# Editing a minibinder against a GrpB family protein

A valine lies exposed on a helix of the target, a bacterial GrpB family protein, offering a small hydrophobic foothold among glutamates and lysines. That helix and a largely polar loop make up most of the site for a 63-residue minibinder with three helices.

Target sequence: MKSVREIQLTPYNIAWEKEFSKEAATLTTIMSAQVLEVHHIGSTAVPGLSAKPIIDLLIEVKDIKKVDTYNQRMEQLGYEAKGENSIKGRRYFQKGGNERTHHVHIYEKGHPEINRHIWFRDYLRTHPDTAKEYETLKIELAHRYRFEPEKYVENKTNFIHKIDGLALKWRKGSSNKNRKDDLR

Starting binder sequence: VTNSEMARAIFEVLEEHGDDYDDPNELFEALVDRAIERLGVEGDPEAREFLEMLARAALDDPY

A model of the two together, with the target as the first chain:
């Protein structure tokens, strides 16, 4: 049985926001006919959260099938096109090979993964105790279940699924409250 | 069916059949479909959703 890969986290780096903005501008220029919005997602999008220094970008587009026409231009930027990579309706790109620097997740507007990623990020941004719990959990699970990847995957998936549920409930509650309190 | 039983099913299928597929998307679908068969949870959308999360995590190189 293979051991769980050791997780090495970097303290939150404010330069990650600039790295995101730089790459987002480049990708928007390349795909301008399709791009509707670009979001910083993942752990590097949560101030104060230690993370692997990999910038996750989520791009909303008009027509996901037309994204394939950009694969050569993405490759010229150093991205590997991975197609859907297990999520129907996604186009996934990664840059940096074994020294990963960026992940790009592209979805057509309205895809349910868009809100899931954004709400997960926003929840952690506004609940720093939960963000710290997630950080600590990743380190603890990798250490505790070093030789039991099934247990590692089960427990990490349980936590992510729990947070997705909390984020959804929080977003619906915040939306109702925002209609009442949106003067600030 | 418990979350532990679902995780075990995914990893059993991966151990038994992981080398049968060159295409990662085909392996992913096989993990989910075969786990559903083992667990007898055909037609349970919540079980399918969680099994898909488990399979993605197992294949996303968490090792």
């Amino acid at each position: 049985m293979k051991s769980v890969r050791e997780i090495q986290l970097t303290p939150y780096n404010i330069a990650w926001e600039k790295e995101f903005s730089k790459e987002a501008a480049t990708l928007t220029t390349i795909m301008s006919a399709q791009v509707l919005e670009v979001h910083h997602i993942g752990s590097t999008a949560v101030p104060g959260l230690s993370a692997k220094p990999i910038i996750d970008l989520l791009i909303e587009v008009k027509d996901i099938k037309k994204v394939d026409t950009y694969n050569q231009r993405m490759e010229q930027l150093g991205y590997e096109a991975k197609g859907e990579n297990s999520i129907k309706g996604r186009r996934y790109f990664q840059k940096g090979g074994n020294e990963r620097t960026h992940h790009v997740h592209i979805y057509e507007k309205g895809h349910p993964e868009i809100n899931r990623h954004i709400w997960f990020r926003d929840y952690l941004r506004t609940h720093p105790d939960t963000a710290k719990e997630y950080e600590t959990l990743k380190i603890e699970l990798a250490h505790r279940y070093r030789f039991e990847p099934e247990k590692y995957v089960e427990n990490k998936t349980n936590f992510i699924h729990k947070i997705d549920g909390l984020a959804l409930k929080w977003r619906k509650g915040s939306s109702n409250k925002n209609r009442k309190d949106d003067l600030r | 069916v418990t979350n532990s039983e679902m995780a075990r099913a995914i990893f059993e299928v991966l151990e038994e059949h992981g080398d049968d597929y060159d295409d990662p998307n085909e392996l992913f679908e096989a993990l989910v479909d075969r786990a559903i068969e083992r667990l007898g949870v055909e037609g349970d959308p919540e079980a399918r959703e969680f099994l898909e999360m488990l399979a993605r995590a197992a294949l996303d190189d968490p090792y």

All structures and binding outcomes here come from a model, and none has been measured.

The valine is target V153, and binder F11, L54 and A57 gather around it. Binder helix 1 also meets target E150, E154 and N158, while F50 and M53 of binder helix 3 lie against target T157 and H161. Binder N25, F28 and R56 reach the target loop at S86. A script chooses the edits and applies them to the working design, the best so far. Edits always name binder residues.

## Trial 1: F50→R + M53→Y + P62→Q

With F50→R + M53→Y + P62→Q, predicted binding is far weaker. Binder F50 and M53 originally cover the target helix from T157 to H161, and binder P62, in the tail, rests on target Y152. All three nonpolar side chains give way to more polar ones. The model cannot place the variant reliably, and no single edit can be blamed.

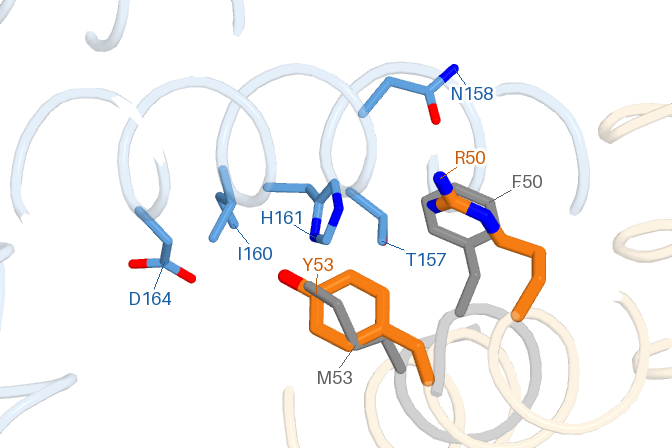
M53→Y and F50→R near target T157, I160 and H161, with old side chains gray, new ones orange and target residues blue. Here and below, any dashes link polar atoms that lie close in one sampled model; some don't hold up in repeat predictions, and the text doesn't count them.

## Trial 2: N3→L + N25→D + A58→I

The combination N3→L + N25→D + A58→I ranks far lower. Beforehand, binder N3 hydrogen-bonds to target N158, binder N25 bonds to the backbone of target S86, and binder A58 grazes target V153. Leucine cannot make the first bond, and isoleucine needs more room than alanine, but without a dependable pose the cause stays open.

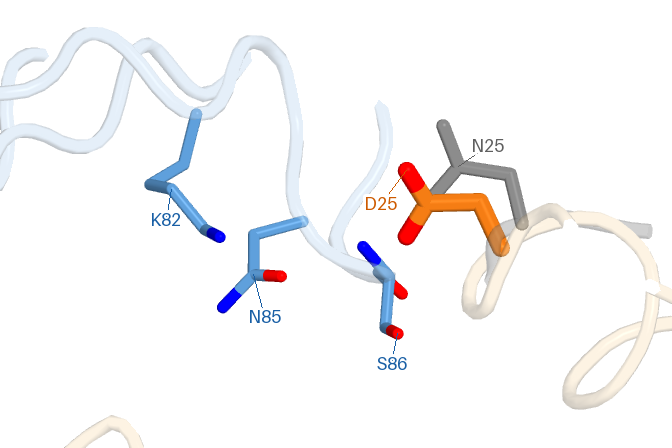
N25→D, with the variant overlaid on the earlier pose, beside target K82, N85 and S86.

## Trial 3: A7→K + E15→I + F50→H

A7→K + E15→I + F50→H is computed to be strongly unfavorable. In helix 1, binder A7 sits against target E154, while binder E15 has no lasting contact. Lysine might seem a natural partner for that target glutamate, but opposite charges help only if the side chains fit. Histidine also makes binder position 50 more polar. No clear binding arrangement emerges to separate these effects.

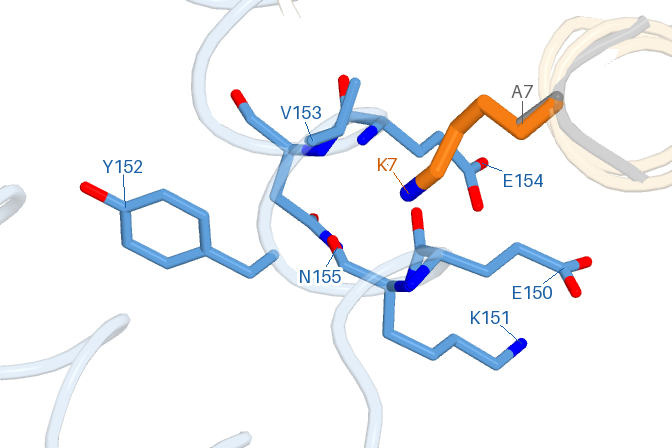
A7→K, superimposed on the earlier pose, with target E150 through N155.

## Trial 4: A7→M

On its own, A7→M is predicted to be very harmful. The alanine lies against target E154, and with methionine there the model no longer settles on a pose. The likely inference is that binder helix 1 approaches the target too closely here to admit a long side chain.

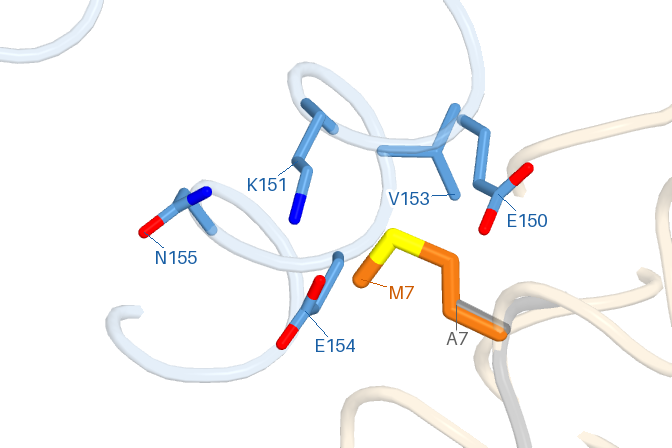
A7→M, placed on the earlier pose, near target E150, V153 and E154.

## Trial 5: F11→L + R34→A + F50→R

Predicted binding is much weaker after F11→L + R34→A + F50→R. Binder F11 originally spans target P149, E150 and V153, and binder F50 covers target T157, N158 and H161. Binder R34, in helix 2, has no regular partner on the target. Losing both rings plausibly removes useful packing, although their effects are not isolated and the variant's placement is uncertain. The starting sequence remains the working design.

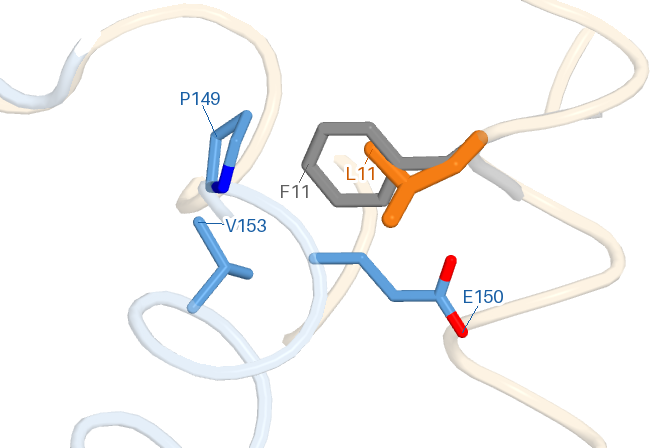
F11→L, overlaid on the earlier pose, with target P149, E150 and V153.

## Trial 6: P62→E

P62→E ranks higher and enters the working design. In the binder's tail, a proline resting on target Y152 becomes a glutamate that forms a salt bridge with target K52. The charge pair may account for the gain, though removing proline also frees the backbone to take other shapes.

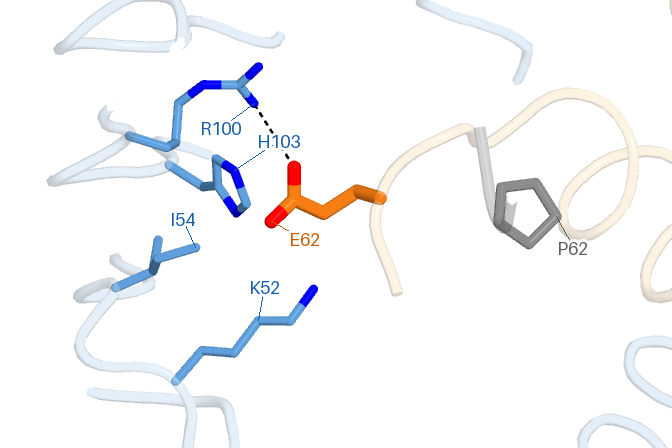
P62→E, with the old binder overlaid on the new pose, near target K52, R100 and H103.

## Trial 7: D60→F

D60→F is computed to be favorable and is carried forward. The aspartate, at the end of binder helix 3, has no persistent contact, whereas phenylalanine lies against target N85 and S86. Even a polar loop offers surface for a ring to cover.

The pose also shifts. Binder R56 gains a hydrogen bond to target S86, and binder E62 exchanges target K52 for a salt bridge with target R90 and a hydrogen bond to target N85. The benefit may come from both the ring and this rearrangement.

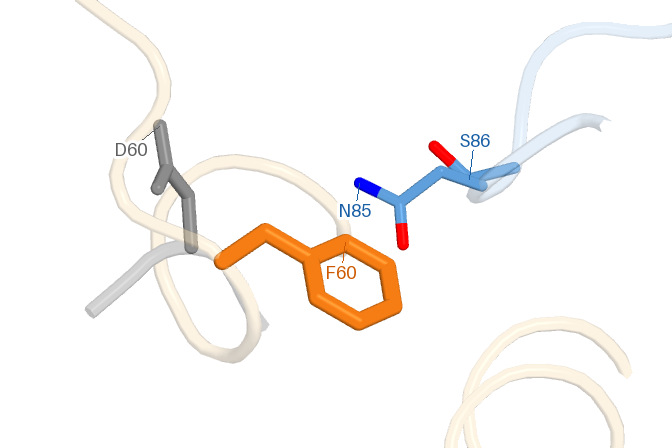
D60→F beside target N85 and S86.

## Trial 8: M6→L + F60→D + E62→D

M6→L + F60→D + E62→D ranks far below the working design. Binder position 6 makes no steady contact in either form. Restoring aspartate at 60 removes the ring from the target loop, and the shorter binder D62 pairs with target K52 in place of R90. Binder Y63 also loses hydrogen bonds to target R116 and K156 and its packing against target I160. The edits at 60 and 62 are the likelier causes, but their shares are unknown.

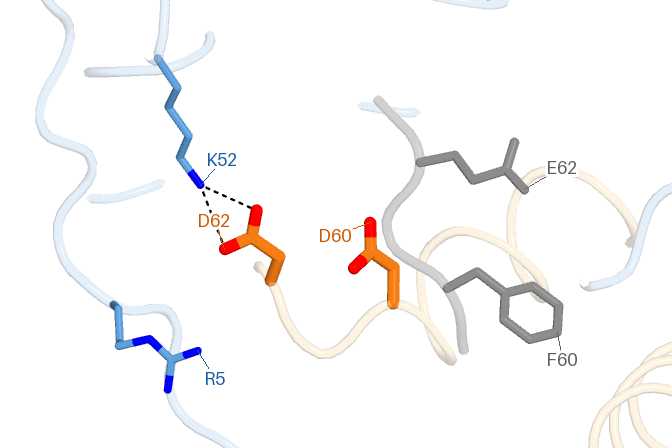
E62→D and F60→D, with the old binder set on the new pose, alongside target R5 and K52.

## Trial 9: F28→I

The single edit F28→I makes predicted binding far weaker. From helix 2, binder F28 presses against target S86, which isoleucine hardly reaches. Binder R56 also loses its hydrogen bonds to that serine, and new packing between binder N3 and target N158 evidently does not compensate. The ring probably helps hold this part of the interface in place.

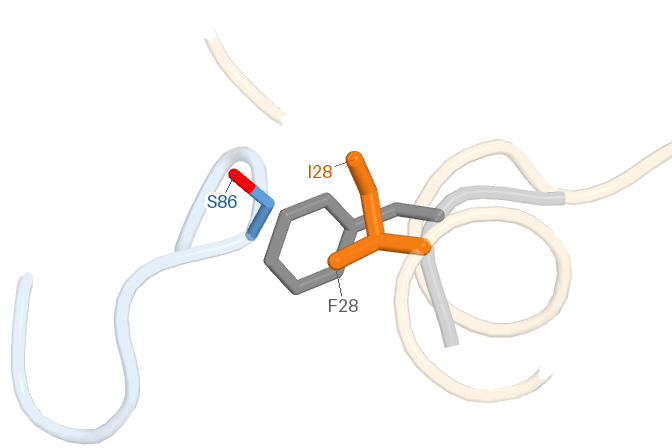
F28→I next to target S86.

## Trial 10: S4→V + A7→N + F50→I

Together, S4→V + A7→N + F50→I are predicted to be very harmful. Valine lacks the hydroxyl of binder S4, and the hydrogen bond to target E154 disappears. Binder I50 fails to keep the phenylalanine's contacts, and binder M53 leaves target I160. Binder N7 does add a bond to the backbone of target E150, a reminder that a new hydrogen bond need not mean a better interface.

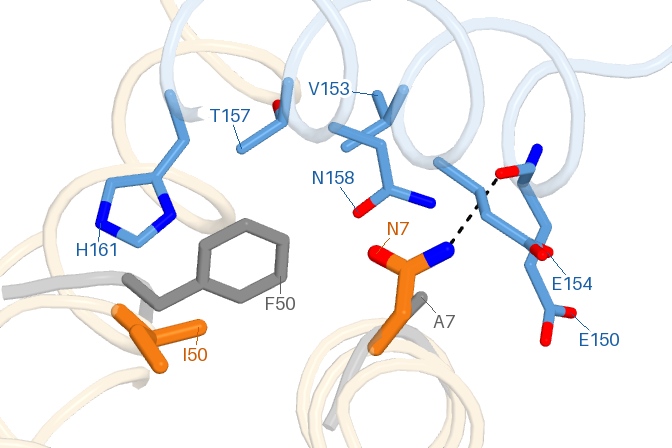
A7→N and F50→I along target E150, E154, T157 and H161.

## Trial 11: E42→P

E42→P leaves predicted binding about the same and is not kept. Neither side chain engages the target from this binder loop, which apparently tolerates proline's restricted backbone.

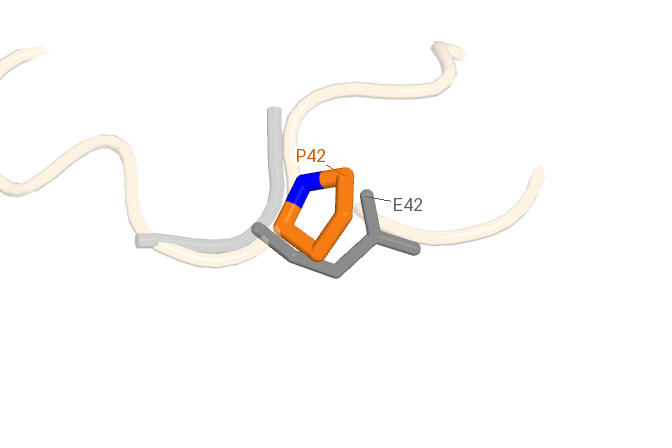
E42→P, with no target residue near enough to draw.

## Trial 12: M53→Y

M53→Y is computed to be unfavorable. Tyrosine retains the methionine's contacts with target T157, I160 and H161 and adds a hydrogen bond to target D164, while binder E49 gains one to target H161. Farther along helix 3, however, binder R56 loses its bond to the backbone of target S86, and binder A57 comes away from target V153. The bulkier, stiffer side chain may win local contacts at the expense of how the whole helix sits.

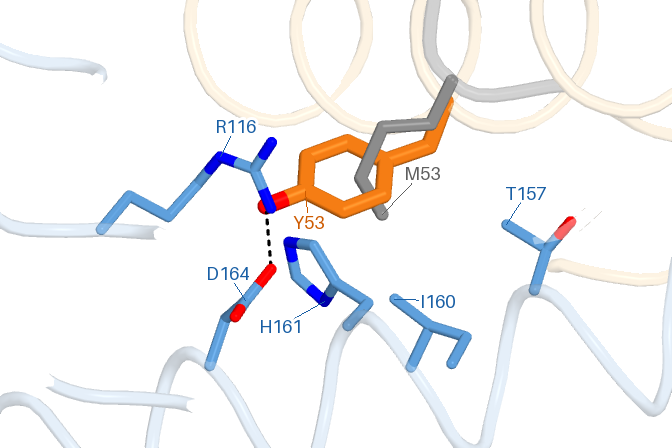
M53→Y among target T157, I160, H161 and D164.

## Trial 13: A7→E + F11→I + E62→Q

The variant carrying A7→E + F11→I + E62→Q ranks far lower. It puts a larger, negative side chain beside target E154, removes the ring over target P149 and V153, and neutralizes the charge paired with target R90. Any of these could hurt, and the model offers no trustworthy pose to distinguish them.

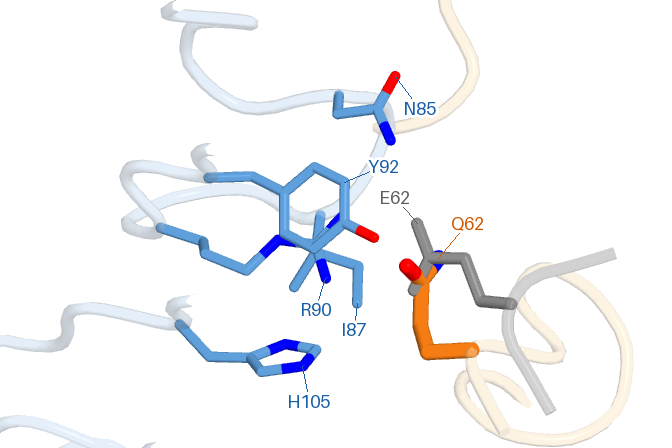
E62→Q with target N85, R90 and Y92.

## Trial 14: E37→A

E37→A is predicted to be harmless but brings no clear gain, so the working design stands. This position in binder helix 2 has no sustained target contact before or after, which may explain why its charge is dispensable.

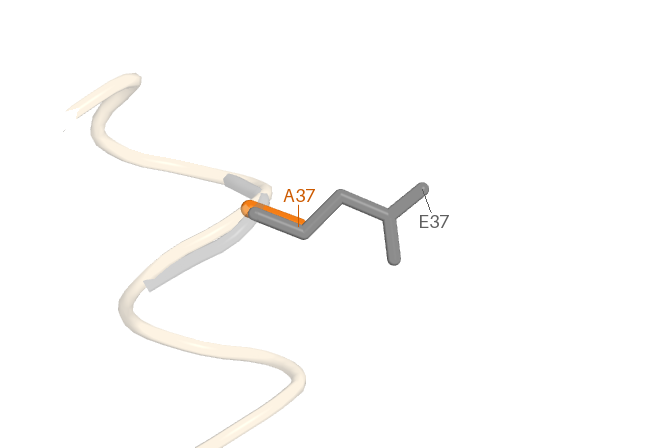
E37→A, with no target residue within drawing distance.

## Trial 15: E49→V

With E49→V, the ranking is essentially unchanged, and the edit is not adopted. Glutamate and valine alike only brush target H161 from binder helix 3, suggesting that chemistry matters little at this edge.

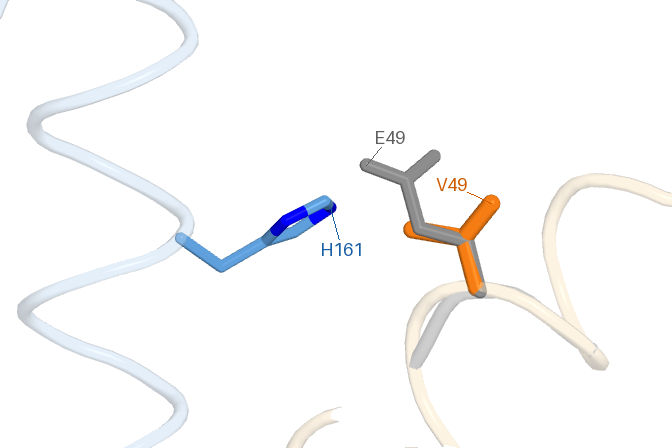
E49→V near target H161.

## Trial 16: N25→D + E49→V + A57→Q

Predicted binding is stronger with N25→D + E49→V + A57→Q, and all three edits are kept. Where binder N25 bonds to the backbone of target S86, D25 bonds to the backbone of both target N85 and S86 and rests against N85. A carboxylate is well suited to accepting bonds from neighboring backbone NH groups. Binder Q57 keeps the contact with target V153 and extends to target K156. Elsewhere, binder A58 settles against target V153, and binder S4 gains a backbone hydrogen bond to target E154.

Binder V49 only skims target H161. Since that edit is neutral alone, the gain probably comes from one or both of the others.

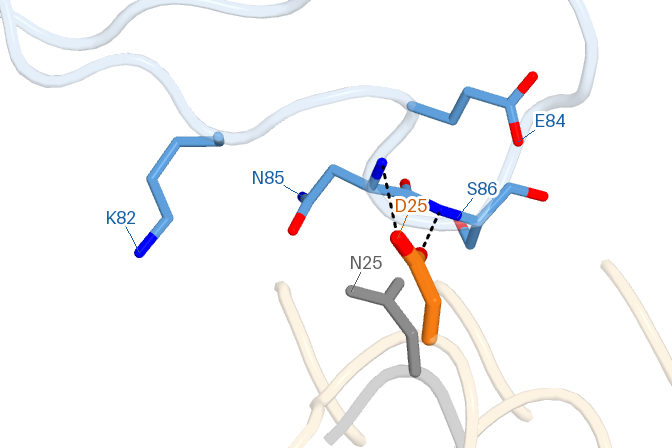
N25→D beside target K82, E84, N85 and S86.

## What this target wants from a binder

The best design comes from trial 16 and ranks far above the start, with a confidently predicted interface. It carries N25→D + E49→V + A57→Q + D60→F + P62→E.

Final binder sequence: VTNSEMARAIFEVLEEHGDDYDDPDELFEALVDRAIERLGVEGDPEARVFLEMLARQALFDEY

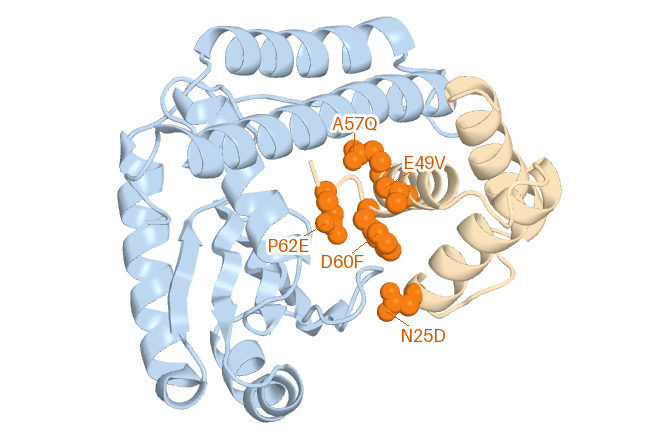
The final complex, with the target pale blue, the binder pale orange and side chains that differ from the start as orange spheres.

Along the target helix, the predictions favor close, largely nonpolar packing: a small alanine at binder position 7, methionine over tyrosine at 53, and probably phenylalanines at 11 and 50, although those rings are only replaced alongside other edits. Binder L54, Q57 and A58 surround target V153, while binder N3 and S4 supply hydrogen bonds.

At the target's N85 and S86, the predictions favor aromatic rings at binder positions 28 and 60, accompanied by hydrogen bonds from binder R56 and D25. The evidence for binder D25 and Q57 is joint. In the binder's tail, glutamate is favored at 62, where it pairs with target R90. Binder D61 pairs with target K52 and K156, and binder Y63 bonds to target R116 and covers target F120 and I160.

The predictions argue against adding bulk at binder position 7, stripping out the interface rings, or gaining one hydrogen bond at the cost of neighboring contacts. Binder positions 37, 42 and 49 tolerate the edits tried, with no computed benefit from any of them alone.